# Side-chain swaps in a minibinder against a bacterial DUF6922 domain-containing protein

Target sequence: MKPPIPQYIRPFLWSYNVSELDLERDKKRIITNILNYGTKEATDWLFLQFTKKEIRECIEKPLPGEWNKKSLNFWSLILNAKPGNLRRTTS

Starting binder, 83 residues: SNVDLITRLTETVKRRNKRLKRAAELFVMFIKQATDEAKAAGKNVDDSDVQQDILEKAWDKTMGKVSFEIAMELQAAIGDVAQ

The two are predicted to dock like this:
């Protein structure tokens, strides 16, 4: 794991044991929690750890029951992501 | 569109506390500033990718100038009007 979890991140990961957290294994939950409640420092850290594509994918396939609706709407707007509705009849 | 967002956000915060109103005005100011910069760079400001880049820049600047509590209130207000 690259940098350790900064102390200011820990309040946003309240449902996890931070010492056992793995950035790859727990990617979606980390992204979700920080985007729901994160400060500028926490969101800056998040965008250093993950690509916009990875973060956008998390928004577009939102973990059920884990998103604050207002935060999901906000980050969908900021990142030009369309949560849960990319059903195309592209045949 | 960013124009639509600005209109809705401005109306939504009109009757809110002074700190939230000022934060929204700051965000709107940074949106307009980044829009002018994009136009000067020859970008199509009606393009959704350009609009998204403008909003990212504006939000980053806003978060650097307001308290965490006000930033979270503003984030929620934007989320309310964005749906």
């Amino acid at each position: 794991m690259k940098p350790p979890i900064p102390q200011y991140i820990r309040p946003f990961l309240w449902s996890y044991n931070v010492s056992e957290l793995d950035l790859e294994r727990d990617k979606k939950r980390i992204i979700t929690n920080i985007l729901n409640y994160g400060t500028k420092e926490a969101t800056d850290w998040l965008f250093l750890q993950f690509t916009k594509k990875e973060i956008r994918e998390c928004i577009e396939k939102p973990l059920p029951g884990e998103w604050n609706k207002k935060s999901l709407n906000f980050w969908s707007l900021i990142l030009n992501a369309k949560p849960g509705n990319l059903r195309r009849t592209t045949s | 569109s960013n124009v639509d967002l600005i209109t809705r956000l401005t109306e939504t915060v009109k009757r809110r506390n002074k700190r939230l109103k000022r934060a929204a005005e700051l965000f709107v100011m940074f949106i307009k500033q980044a829009t002018d910069e994009a136009k000067a760079a020859g970008k199509n400001v009606d393009d959704s990718d350009v609009q998204q880049d403008i909003l990212e820049k504006a939000w980053d600047k806003t978060m650097g100038k307001v308290s965490f509590e006000i930033a979270m209130e503003l984030q929620a207000a934007i989320g309310d009007v964005a749906q």

The site is mostly helical. At its centre, target Phe74 meets Trp59 from binder helix 3 and Gln75 and Ile78 from binder helix 4, while binder helix 1 reaches target Leu77. Around this hydrophobic patch lie the target's charged Lys40, Asp44, Lys52 and Lys70.

All structures and outcomes here come from a prediction model's assessment of the interface, not from measurement.

## Design 1: Gly64→Asp

Swapping Gly64→Asp in helix 3 leaves predicted binding about the same. Glycine only grazes target Lys40, whereas aspartate rests against it and forms a salt bridge. The pairing may merely repay the cost of shedding water, and the starting design stays.

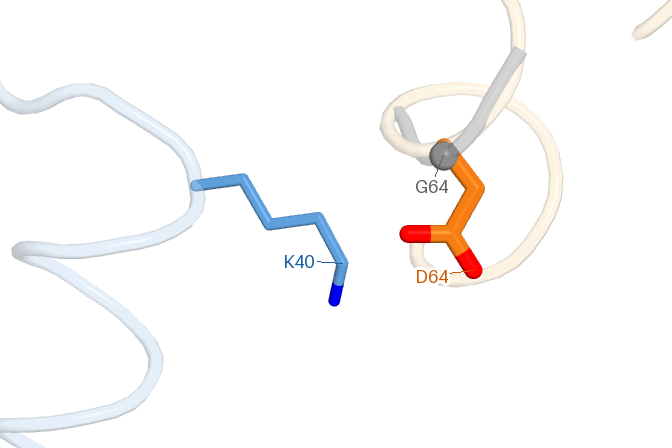
Gly64→Asp beside target Lys40, with the old residue gray, the new one orange and the target blue. Throughout, dashed lines are the polar contacts of just the one model drawn; only those that persist from model to model count as bonds in the text.

## Design 2: Leu5→Met

Leu5→Met, in helix 1, performs on a par with the start in silico and is not kept. Both side chains lie against target Leu77, apparently offering it equivalent hydrophobic surface.

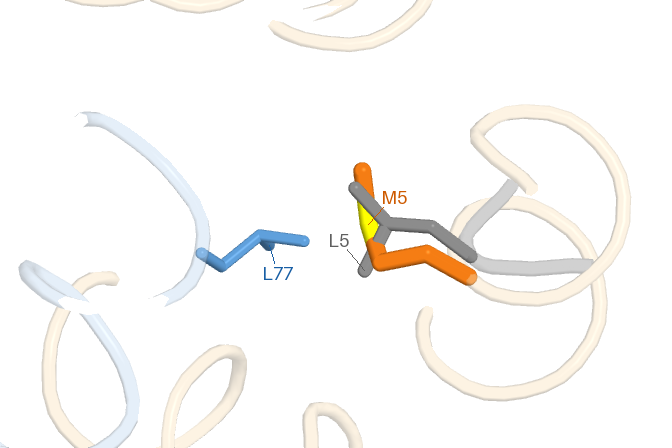
Leu5→Met next to target Leu77.

## Design 3: Trp59→Asp

Trp59→Asp, in helix 3, gives a far poorer predicted binder and is dropped. Tryptophan covers target Phe74, and with aspartate the binder cannot be placed reliably. A small charged group is probably a bad substitute for a broad ring on this nonpolar surface.

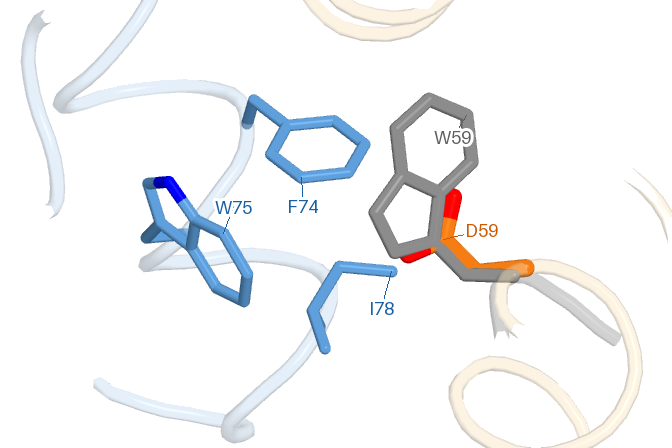
Trp59→Asp laid onto the earlier design's pose, with target Phe74, Trp75 and Ile78.

## Design 4: Phe68→His

With Phe68→His in helix 4, the design outperforms the start in silico. Histidine keeps phenylalanine's contact with target Thr39 and adds a hydrogen bond to the backbone of target Tyr37. A ring with polar nitrogens seems to suit this stretch, where the target's main chain is accessible. His68 is carried forward.

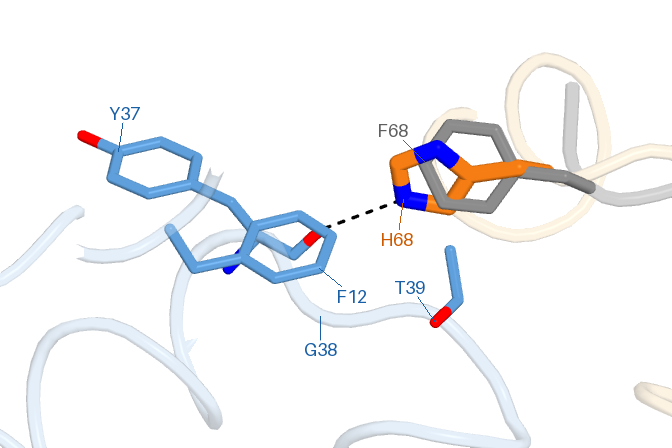
Phe68→His among target Phe12, Tyr37, Gly38 and Thr39.

## Design 5: Gln75→Lys

Gln75→Lys, also in helix 4, roughly ties with the best design so far in silico. Glutamine hydrogen-bonds to the target's Leu35 backbone and Ser71, and leans on its Phe74. Lysine keeps all this, adding a bond to the target's Asn36 backbone and packing against its Ser71 and Trp75. Burying a charge may offset those additions, and Gln75 stays.

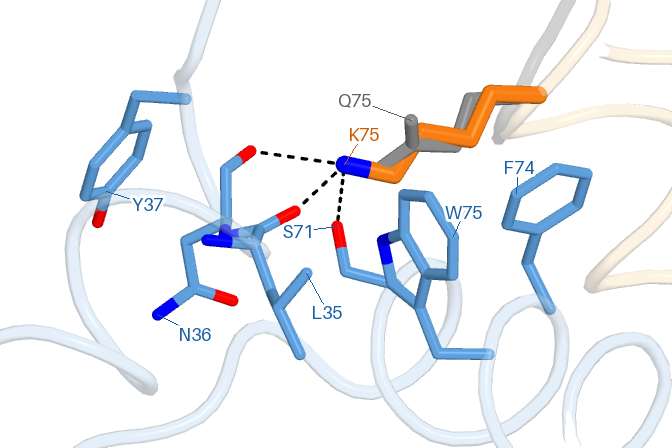
Gln75→Lys with target Leu35, Asn36, Tyr37, Ser71, Phe74 and Trp75.

## Design 6: Gly64→Thr

Predicted binding hardly moves with Gly64→Thr, so glycine remains. Threonine makes fuller contact with target Lys40, but as with aspartate, touching that flexible side chain from here seems worth little.

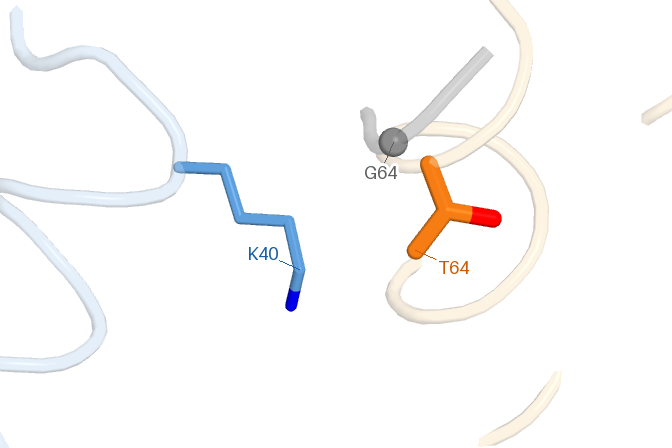
Gly64→Thr beside target Lys40.

## Design 7: Gly64→Trp

Gly64→Trp underperforms badly in silico and is discarded. Glycine's faint contact with target Lys40 gives way to a complex too uncertain to interpret. Since aspartate and threonine are tolerated, the likeliest explanation is too little room for an indole.

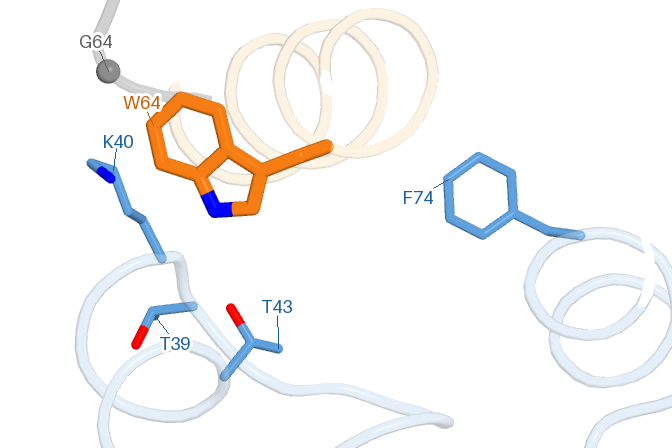
Gly64→Trp superimposed on the earlier design's pose, with target Thr39, Lys40, Thr43 and Phe74.

## Design 8: Asp60→Leu

Asp60→Leu, in helix 3, makes a better predicted binder. Aspartate forms a salt bridge with target Lys40 but also sits near the like charge of target Asp44. Leucine lies against target Thr43 and has a backbone hydrogen bond with target Lys40. Elsewhere, binder Asp53 pairs with target Lys52, and binder Leu55 and Met63 reach target Ile78 and Thr39, respectively. Relieved repulsion and added packing plausibly outweigh the lost bridge. Leu60 is kept alongside His68.

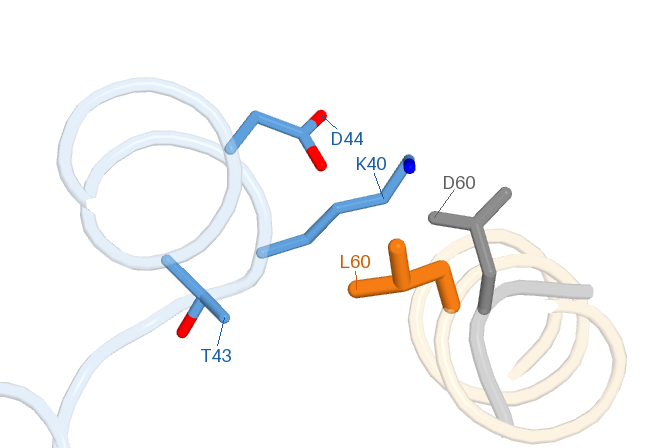
Asp60→Leu facing target Lys40, Thr43 and Asp44.

## Design 9: Trp59→Leu

In silico, Trp59→Leu underperforms the best design so far by a wide margin and is dropped. Leucine touches target Phe74 and Trp75, just as tryptophan does, although binder Gln75 loses its hydrogen bond to target Ser71. The smaller side chain probably fills the space less completely despite having the same neighbours.

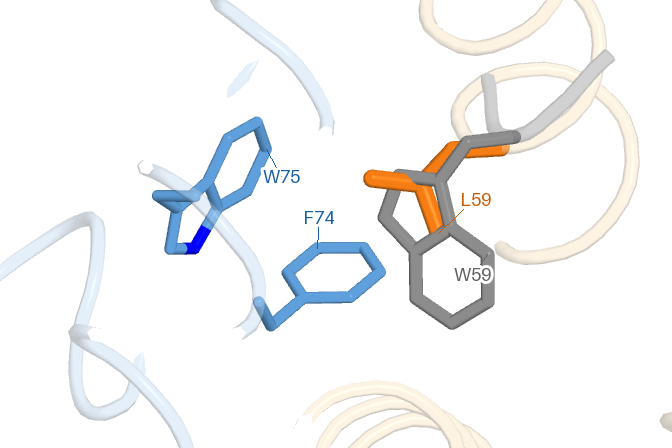
Trp59→Leu against target Phe74 and Trp75.

## Design 10: Met63→Asp

A much poorer predicted binder results from Met63→Asp in helix 3. Methionine lies across target Thr39 and Lys40, while aspartate finds no lasting partner. Binder Asn2 gains hydrogen bonds to the target's Leu77 backbone and Asn80, and binder Ile6 meets that same leucine, but these apparently cannot replace the lost packing. Met63 stays.

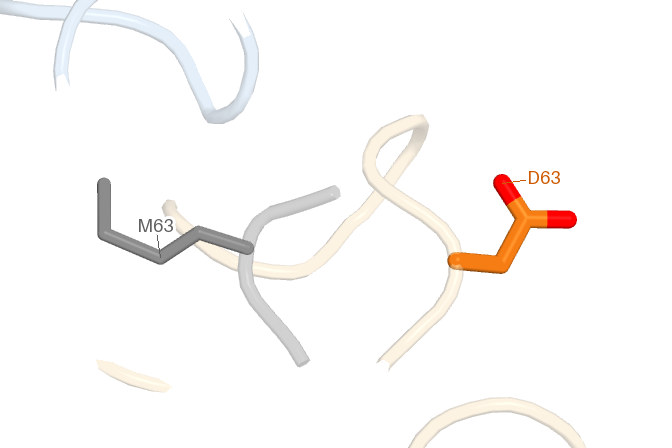
Met63→Asp with the old binder laid onto the new pose and no target residue near enough to draw.

## Design 11: Trp59→Met

Trp59→Met heavily underperforms in silico, so tryptophan is retained. Methionine reaches target Phe74 but no longer target Trp75, and binder Gln75 loses its bonds to the target's Leu35 backbone and Ser71. Taken with aspartate and leucine, this suggests that the position needs the indole's size and shape as well as its hydrophobicity.

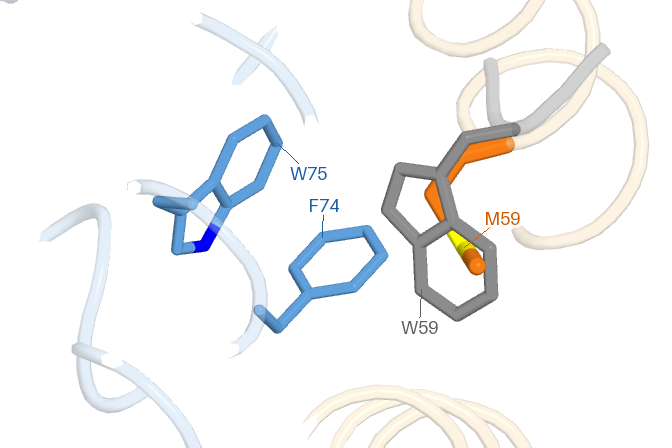
Trp59→Met with target Phe74 and Trp75.

## Design 12: Gln52→Tyr

Gln52→Tyr, in helix 3, makes no clear difference to predicted binding and is set aside. Tyrosine keeps glutamine's contact with target Asn80 and adds target Leu77, which binder Leu5 lets go. One contact may simply replace another.

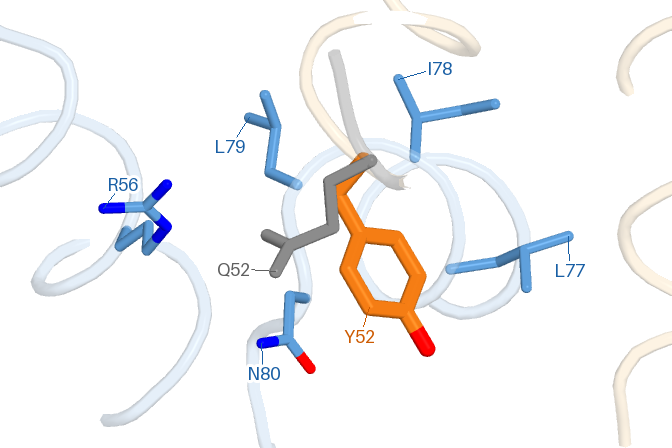
Gln52→Tyr near target Arg56, Leu77, Ile78, Leu79 and Asn80.

## Design 13: Glu56→Ile

Glu56→Ile, a turn further along helix 3, outperforms the best design so far in silico. Glutamate offers a salt bridge to target Lys52; isoleucine instead nestles among target Phe47, Lys52 and Leu79. Binder Asn2 also gains hydrogen bonds to the target's Leu77 backbone and Asn80, while binder Leu5 slips away from that leucine. Despite the lysine, this spot seems to act as a hydrophobic pocket. Ile56 is carried forward.

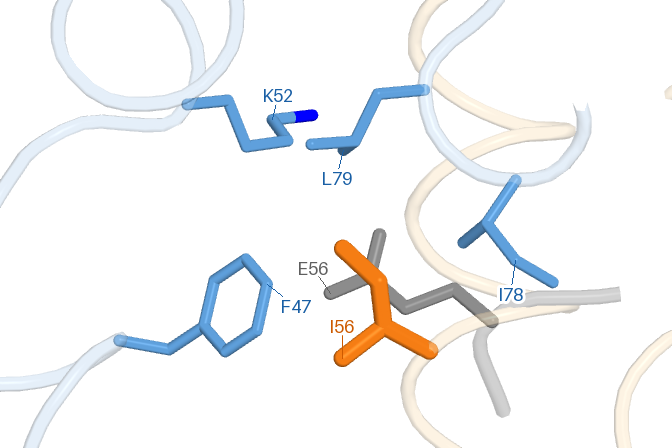
Glu56→Ile among target Phe47, Lys52, Ile78 and Leu79.

## Design 14: Ile6→Ala

Ile6→Ala, in helix 1, yields a comparable predicted binder and is not adopted. Isoleucine touches target Leu77 and Ile78, alanine only the former. Binder Leu5 and Leu9 close in on target Leu77 as binder Ala82 leaves it, and binder Gln75 loses a hydrogen bond to target Trp75. The gains and losses may cancel.

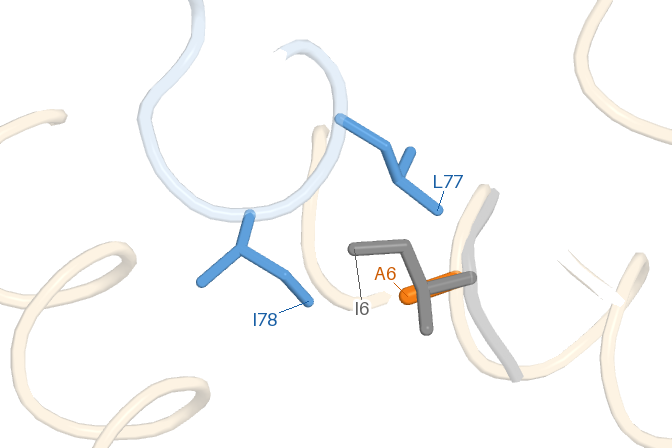
Ile6→Ala beside target Leu77 and Ile78.

## Design 15: Leu5→Arg

With Leu5→Arg, computed binding stays level, and leucine remains. By now Leu5 only brushes target Leu77, whereas arginine settles against it. The position is probably exposed enough to leave the charge in water.

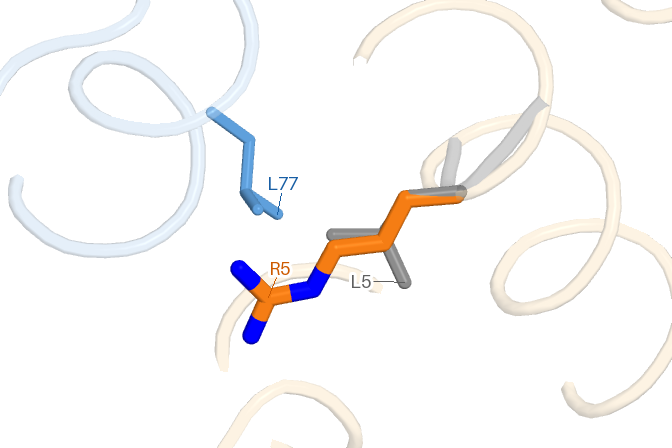
Leu5→Arg next to target Leu77.

## Design 16: Leu9→Ile

Leu9→Ile, in helix 1, is essentially neutral in silico and is not kept. Either isomer merely skims target Leu77, and binder Leu5 regains its packing there without evident benefit.

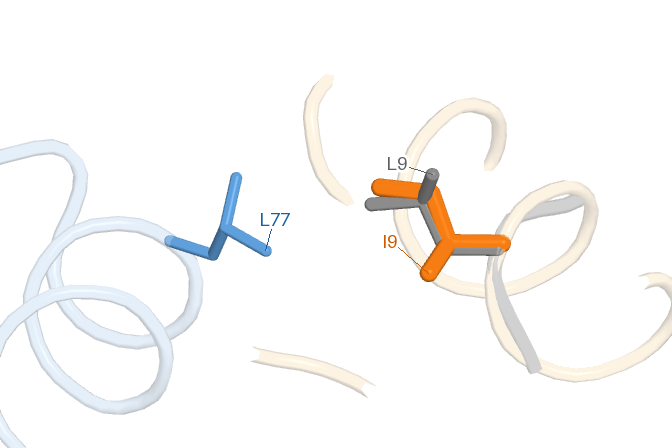
Leu9→Ile near target Leu77.

## The best design overall

Design 13, combining Phe68→His, Asp60→Leu and Glu56→Ile, is a far better predicted binder than the start, with a confidently modelled interface.

Its sequence: SNVDLITRLTETVKRRNKRLKRAAELFVMFIKQATDEAKAAGKNVDDSDVQQDILIKAWLKTMGKVSHEIAMELQAAIGDVAQ

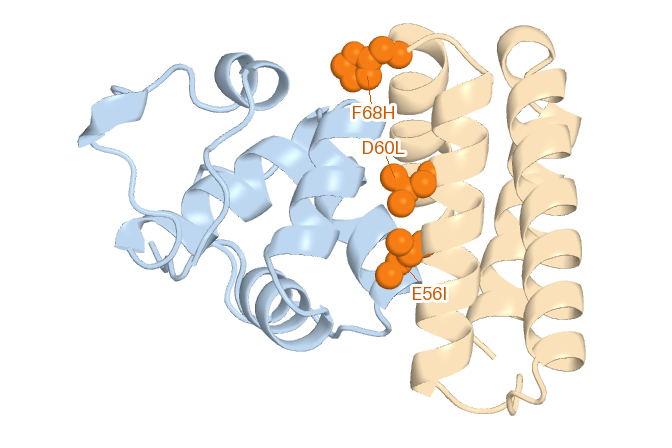
The final complex, with the target pale blue, the binder pale orange and side chains that differ from the start as orange spheres.

## What this target wants

The predictions favor an interface carried by binder helices 3 and 4. At its core are a large aromatic, Trp59, against target Phe74 and Trp75, and a nonpolar Met63 across target Thr39 and Lys40. Aliphatic side chains are preferred to acids at binder positions 56 and 60, even at the price of salt bridges. At binder position 68, the predictions favor a ring that can also hydrogen-bond to the target backbone, while either glutamine or lysine serves at 75.

The changes to avoid are shrinking binder Trp59, putting aspartate at 63, and placing anything as bulky as tryptophan at 64. Binder positions 5, 6, 9 and 52 tolerate the swaps tried but offer no predicted gain.